The target is the toxin Doc from Actinomycetes.

Target sequence: MHYLTLPQLLNLAERLGAAEVRDYGLLDSALARPQSSVFGQDAYPDVWQKAAALMESLARNHALVDGNKRLSWYATWVFLHLNGHPLDADFDVDEAEAFVLDVCQGALDVPKIAAQLPRFAR

Starting nanobody, numbered sequentially along the chain: EVQLVESGGGLVQPGGSLRLSCVGSGRVIDFGTMGWYRQAPGQEPEFLARIDPLGSTDYADSVKGRFTISRDLAKSTVYLQMDYLKPEDTAVYYCNARLGRNGREAWGQGTQVTVSS

In silico complex, binder last:
Amino acid sequence: MHYLTLPQLLNLAERLGAAEVRDYGLLDSALARPQSSVFGQDAYPDVWQKAAALMESLARNHALVDGNKRLSWYATWVFLHLNGHPLDADFDVDEAEAFVLDVCQGALDVPKIAAQLPRFAR
Amino acid sequence: EVQLVESGGGLVQPGGSLRLSCVGSGRVIDFGTMGWYRQAPGQEPEFLARIDPLGSTDYADSVKGRFTISRDLAKSTVYLQMDYLKPEDTAVYYCNARLGRNGREAWGQGTQVTVSS
Repeated sequence: MHYLTLPQLLNLAERLGAAEVRDYGLLDSALARPQSSVFGQDAYPDVWQKAAALMESLARNHALVDGNKRLSWYATWVFLHLNGHPLDADFDVDEAEAFVLDVCQGALDVPKIAAQLPRFAR
Repeated sequence: EVQLVESGGGLVQPGGSLRLSCVGSGRVIDFGTMGWYRQAPGQEPEFLARIDPLGSTDYADSVKGRFTISRDLAKSTVYLQMDYLKPEDTAVYYCNARLGRNGREAWGQGTQVTVSS
């Protein structure tokens, strides 16, 4: 399992025009969440739930001044790509926008985000 | 439904400059690859430039060095800066967004650029 580092996340944020950071601690917290454990067991046991946890945290914790939505989507797919699940280059833009908005608004919990992420994979 | 609206076309003298704008509906620019094409009467449409959501750009050889694609993510707007314009650049210019599988795309209605003395 390959995890994103803070330098990687910051490089991605810069490419997305979203480099102004409000709270670096919230970025660190989001990056740590996929590796969380509960009672000595992996809190997110599969790659899709790990990706969903990352996405939810980035979408909702407001670590950036602007661009949290863009970062949540693309950081999630960088993580998934590193773990063998590249984003479909021809993903449906309307469906992706609607899905990301649902995540940002708290309409989907981690299991529901995880169930939907494979729809956009190659 | 994705809608794209171009503006900034007009009449310009050879050697002049224009900047075209394309405003996309919703947040299409965050997820879709955006591009510029042109078509002169009686000719096939010609690809000019594209920019993906991560900011990576690509240009046709015919305009490389003279045209620059850029964007303002806050305004959901893509720009085409056109410098050193020539009479052969006269065409209708179209904004385009790639929206998904099987080549699904959105196109604007176009803006006329005329380069003439």

All structures are computer models, and every effect on binding is predicted by scoring their interfaces rather than measured.

Round 1 tests G100D+R104S, which scores far below the template, here the starting nanobody. In CDR3, Gly100 lies lightly against target Asp90, Phe91 and Asp92, while Arg104 forms salt bridges with target Asp92 and Asp94. The variant has no reliable pose. Adding a negative charge and removing a positive one probably both suit this acidic stretch poorly.

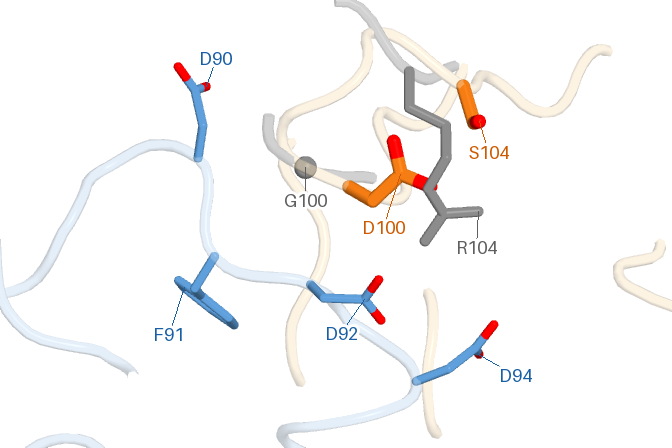
G100D+R104S near target Asp90, Phe91, Asp92 and Asp94, with old side chains in gray, new ones in orange and target residues in blue. Throughout, dashed lines are the polar contacts of just the one model drawn; some don't hold up in repeat predictions, and the text doesn't count them.

In round 2, F31L+R101L is predicted to diminish binding sharply. Phe31 of CDR1 rests on a largely hydrophobic target patch formed by Trp73, Phe91, Val93, Ala96, Glu97 and Val100. Binder Arg101 pairs with target Asp88 and both packs and makes a backbone hydrogen bond with Asp90. The variant cannot be placed with confidence, perhaps because the leucines supply neither the broad ring nor the charge.

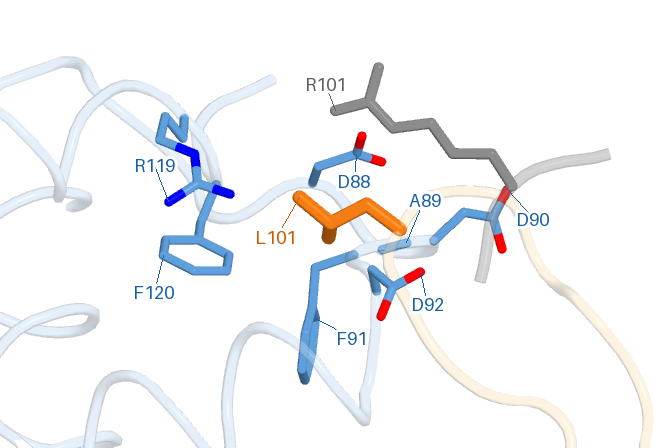
R101L, overlaid on the template's pose, near target Asp88, Asp90 and Phe91.

L99E+R101H, in round 3, scores below the template. Binder Leu99 packs against target Val93, and their backbones share a hydrogen bond. Glutamate would put a charge on that nonpolar contact, and the mostly neutral histidine is a poor substitute for arginine opposite target Asp88. With the pose uncertain, both explanations are inferences.

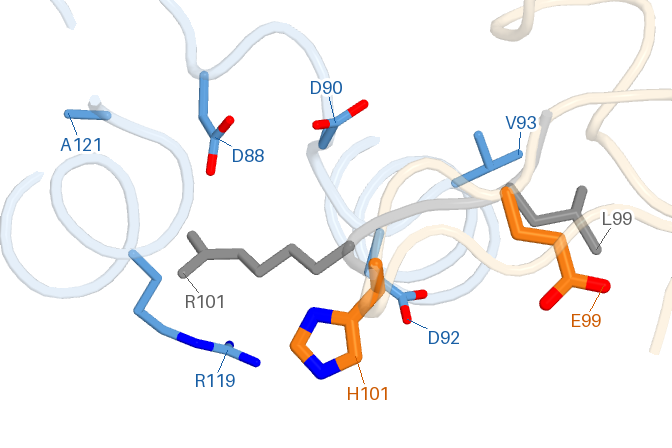
L99E+R101H, overlaid on the template's pose, near target Asp88, Asp90 and Val93.

Round 4 introduces L99R+R101N and is predicted to diminish binding. Again no dependable pose emerges. The pair preserves net charge, which suggests that placement matters: Asn101 cannot form the salt bridge to target Asp88, and Arg99 may match target Val93 less well than leucine does.

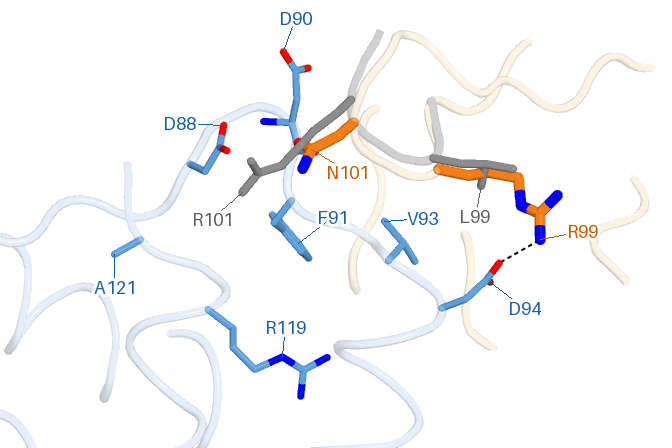
L99R+R101N near target Asp88, Asp90, Val93 and Asp94.

With G26R+F31E, round 5 falls far below the template. Gly26 of CDR1 only grazes target Glu97, whereas Phe31 covers the hydrophobic patch. The variant's contacts are unresolved, but a carboxylate among nonpolar groups and beside target Glu97 is a likely liability.

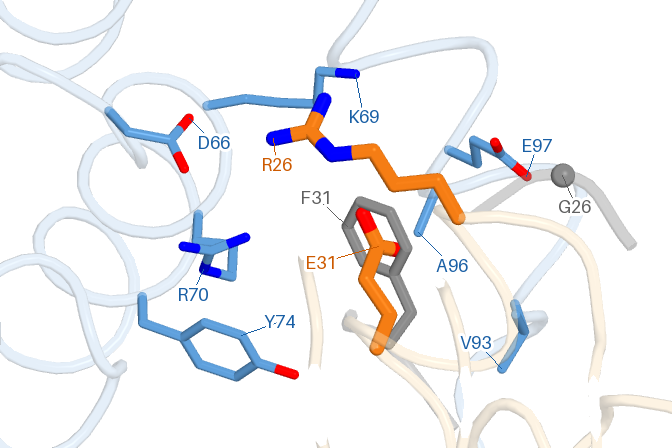
G26R+F31E, overlaid on the template's pose, near target Arg70, Val93 and Glu97.

Round 6 makes R27Y+F31Y, which is predicted to boost binding. Binder Arg27 has a backbone hydrogen bond to target Glu97 but sits near the like charge of target Arg70. Tyr27 instead packs on target Val93, Asp94 and Glu97 and hydrogen-bonds to Asp94. Binder Tyr31 keeps the phenylalanine's packing and adds a hydrogen bond to target Glu97. Tyrosine seems suited to a surface where nonpolar and acidic groups meet, although the two contributions cannot be separated. This design becomes the template.

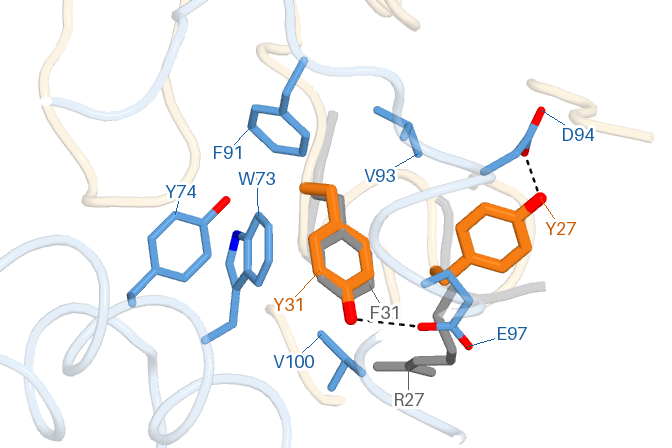
R27Y+F31Y near target Trp73, Phe91, Val93, Asp94 and Glu97.

In round 7, Y31F+R98K scores below the new template. Binder Phe31 retains the packing but loses the hydrogen bond to target Glu97. In CDR3, the salt bridge from Arg98 to target Asp90 gives way to a faint contact between the shorter Lys98 and target Val93. Binder Tyr27 also leaves target Val93 and Asp94 and picks up Lys69. Any of these changes could contribute.

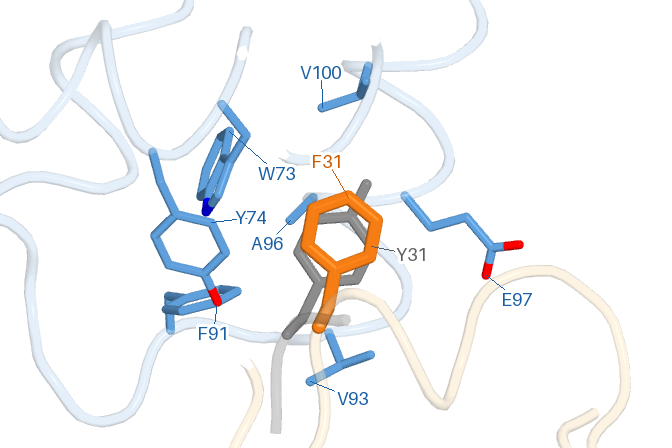
Y31F near target Trp73, Phe91, Glu97 and Val100.

A large drop in binding is predicted for Y27L+G100F in round 8, and the variant has no trustworthy pose. Leucine lacks the hydroxyl that lets binder Tyr27 hydrogen-bond to target Asp94. Phenylalanine in place of Gly100 may also crowd target residues 90 to 92 or restrict the CDR3 backbone.

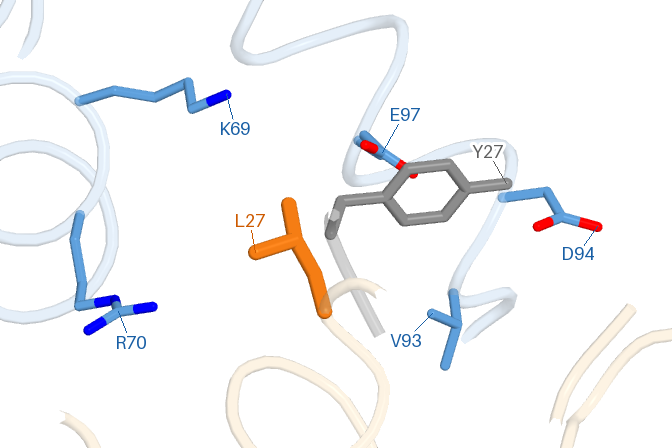
Y27L near target Val93, Asp94 and Glu97.

Round 9, I29F+G32A, scores above the template and replaces it. Neither isoleucine nor phenylalanine at binder position 29 touches the target consistently, and Ala32, like Gly32, only brushes target Val93. The contacts do not explain the gain, though the swaps might steady CDR1.

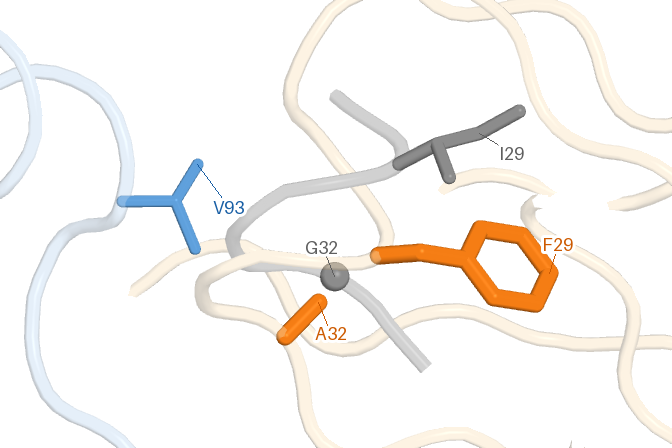
I29F+G32A near target Val93.

Y27R+Y31L follows in round 10 and is predicted to diminish binding greatly. Removing both CDR1 tyrosines takes away the side chains that hydrogen-bond to target Asp94 and Glu97, along with their aromatic packing. The pose becomes uncertain, and the restored Arg27 may again face repulsion from target Arg70.

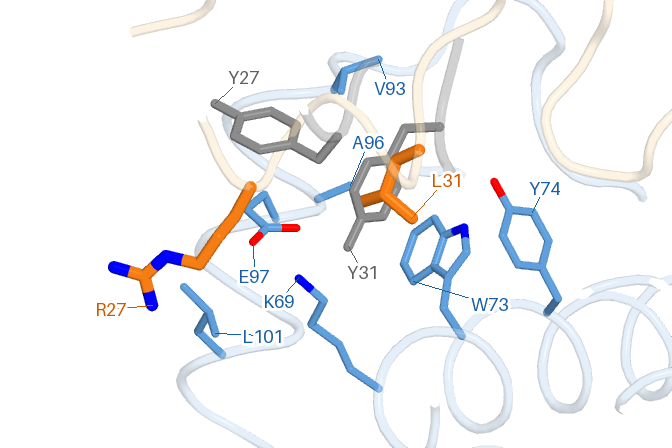
Y27R+Y31L near target Lys69, Trp73, Val93 and Glu97.

Round 11 pairs Y31R+L54H and scores far below the template, without a settled pose. Leu54 of CDR2 now has only marginal contact with target Tyr74, so the loss of Tyr31 is the likelier cause. Arginine could pair with target Glu97, but probably fits the surrounding hydrophobic patch poorly.

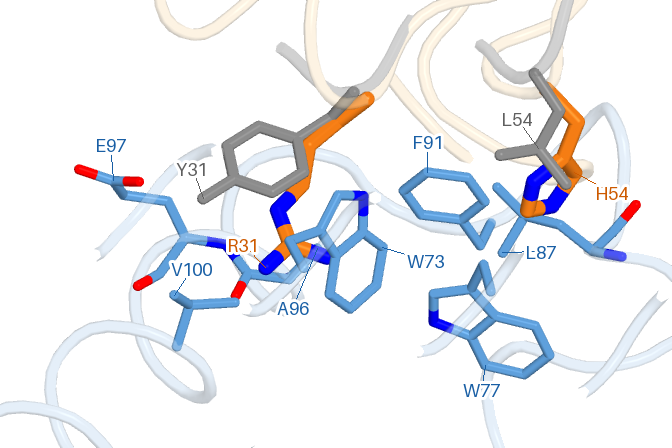
Y31R+L54H, overlaid on the template's pose, near target Trp73, Trp77, Phe91 and Glu97.

In round 12, T33Y+L99I is predicted to diminish binding steeply. Binder Thr33 has no persistent target contact, and a tyrosine may not fit there. Isoleucine is hydrophobic like binder Leu99, but branches nearer the backbone and could disturb the hydrogen bond to target Val93. No reliable pose is available to test either idea.

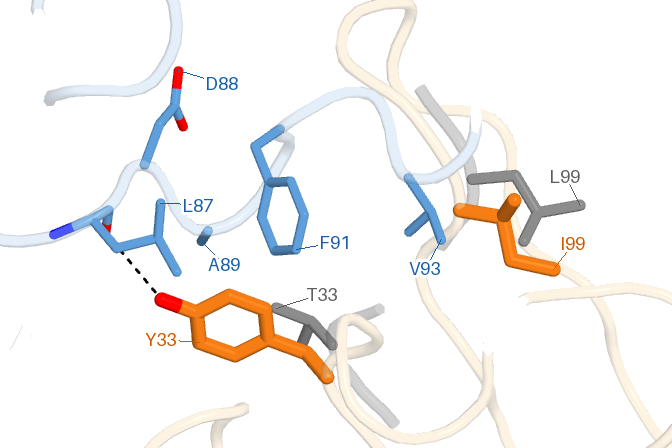
T33Y+L99I near target Ala89, Phe91 and Val93.

Round 13 tries Y31L+R101L, which scores below the template. Binder Leu31 still covers much of the patch but loses target Val100 and the hydrogen bond to Glu97. Binder Leu101 keeps only the backbone hydrogen bond with target Asp90, giving up the packing there, the Asp88 salt bridge and a hydrogen bond to the backbone of target Arg119. The same leucines leave the pose uncertain in round 2, so the swaps adopted since may help hold it.

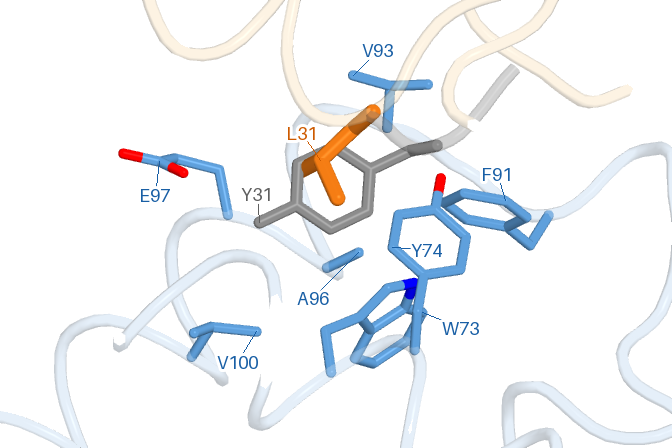
Y31L near target Trp73, Phe91, Glu97 and Val100.

For T33S+L54G in round 14, the prediction is a large boost in binding. The new residues themselves do little: binder Ser33 gains a slight contact with target Ala89, and position 54 trades a slight contact with target Tyr74 for one with Leu87. Binder Asp30, however, now packs against and hydrogen-bonds to target Tyr74, and gains a backbone hydrogen bond to target Trp73. The smaller side chains may let the loops settle closer. Both swaps enter the template.

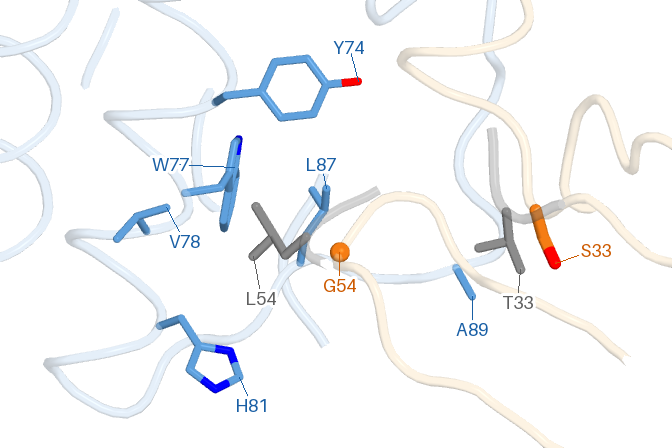
T33S+L54G near target Tyr74, Trp77, Leu87 and Ala89.

S33K+D52F scores far below that template in round 15. Asp52 of CDR2 packs on target Ala89 and forms a salt bridge with Arg122, which phenylalanine cannot do. Lysine would also add length where binder Ser33 just meets target Ala89. The variant's placement is uncertain, so lost charge pairing and crowding are both possible.

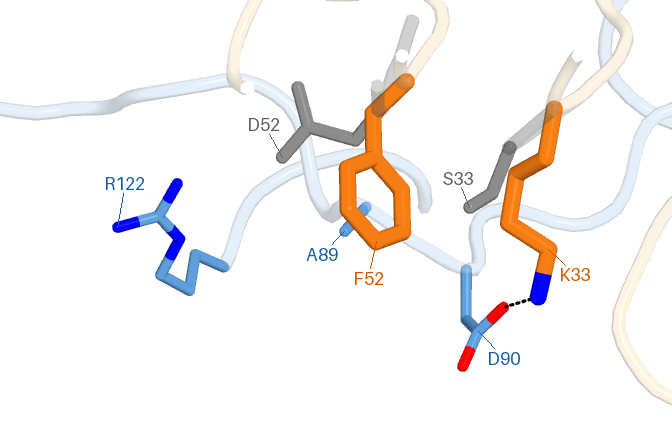
S33K+D52F near target Ala89, Asp90 and Arg122.

Round 16 tests F29I+Y31L, predicted to diminish binding markedly. Binder Phe29 only skims target Arg70 and Tyr74, while Tyr31 spans the hydrophobic patch and hydrogen-bonds to Glu97. No convincing pose results. Leucine probably covers the patch less fully, as in round 13, and reverting position 29 may undo some of the gain from round 9.

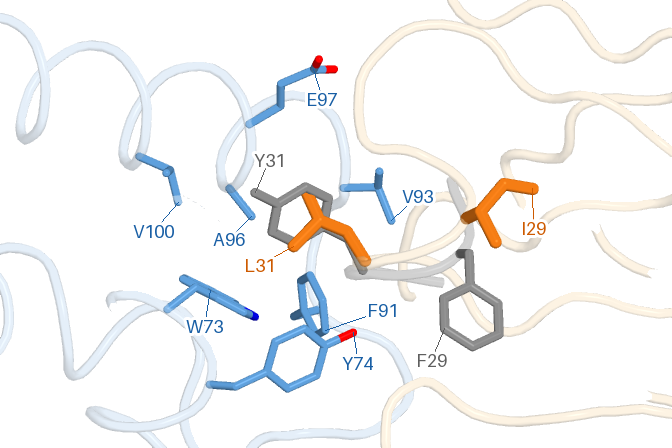
F29I+Y31L near target Trp73, Phe91, Glu97 and Val100.

The best design is the template from round 14, carrying R27Y+I29F+F31Y+G32A+T33S+L54G. It scores far above the starting nanobody, and its modelled interface is confident.

Final sequence: EVQLVESGGGLVQPGGSLRLSCVGSGYVFDYASMGWYRQAPGQEPEFLARIDPGGSTDYADSVKGRFTISRDLAKSTVYLQMDYLKPEDTAVYYCNARLGRNGREAWGQGTQVTVSS

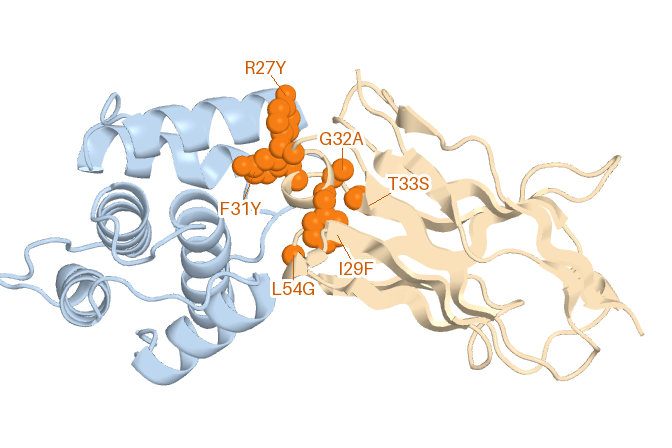
The whole final complex, with the target in pale blue, the binder in pale orange and side chains that differ from the start as orange spheres.

For this target, the predictions favor aromatic packing in CDR1 and positive charge in CDR3. Tyrosine at binder position 31 covers the patch around target Trp73, Phe91 and Val100 while hydrogen-bonding to Glu97, and tyrosine at 27 reaches target Val93 and Asp94. Binder Arg101 and Arg104 pair with target Asp88, Asp92 and Asp94, and binder Leu99 holds target Val93 through packing and a backbone hydrogen bond. Aspartates at binder positions 30 and 52 meet target Arg70 and Arg122. Binder Pro53 packs on target Leu87, Ala89 and Phe91, while framework Leu73 and Ala74 engage the region around target Arg15.

The predictions also favor small residues at binder positions 32, 33, 54 and 100, with phenylalanine at 29. They disfavor leucine or a charged residue at 31, bulk at 33 or 100, and replacing Asp52, Leu99 or the CDR3 arginines. Because every swap is tested in a pair, these preferences for single positions remain inferences.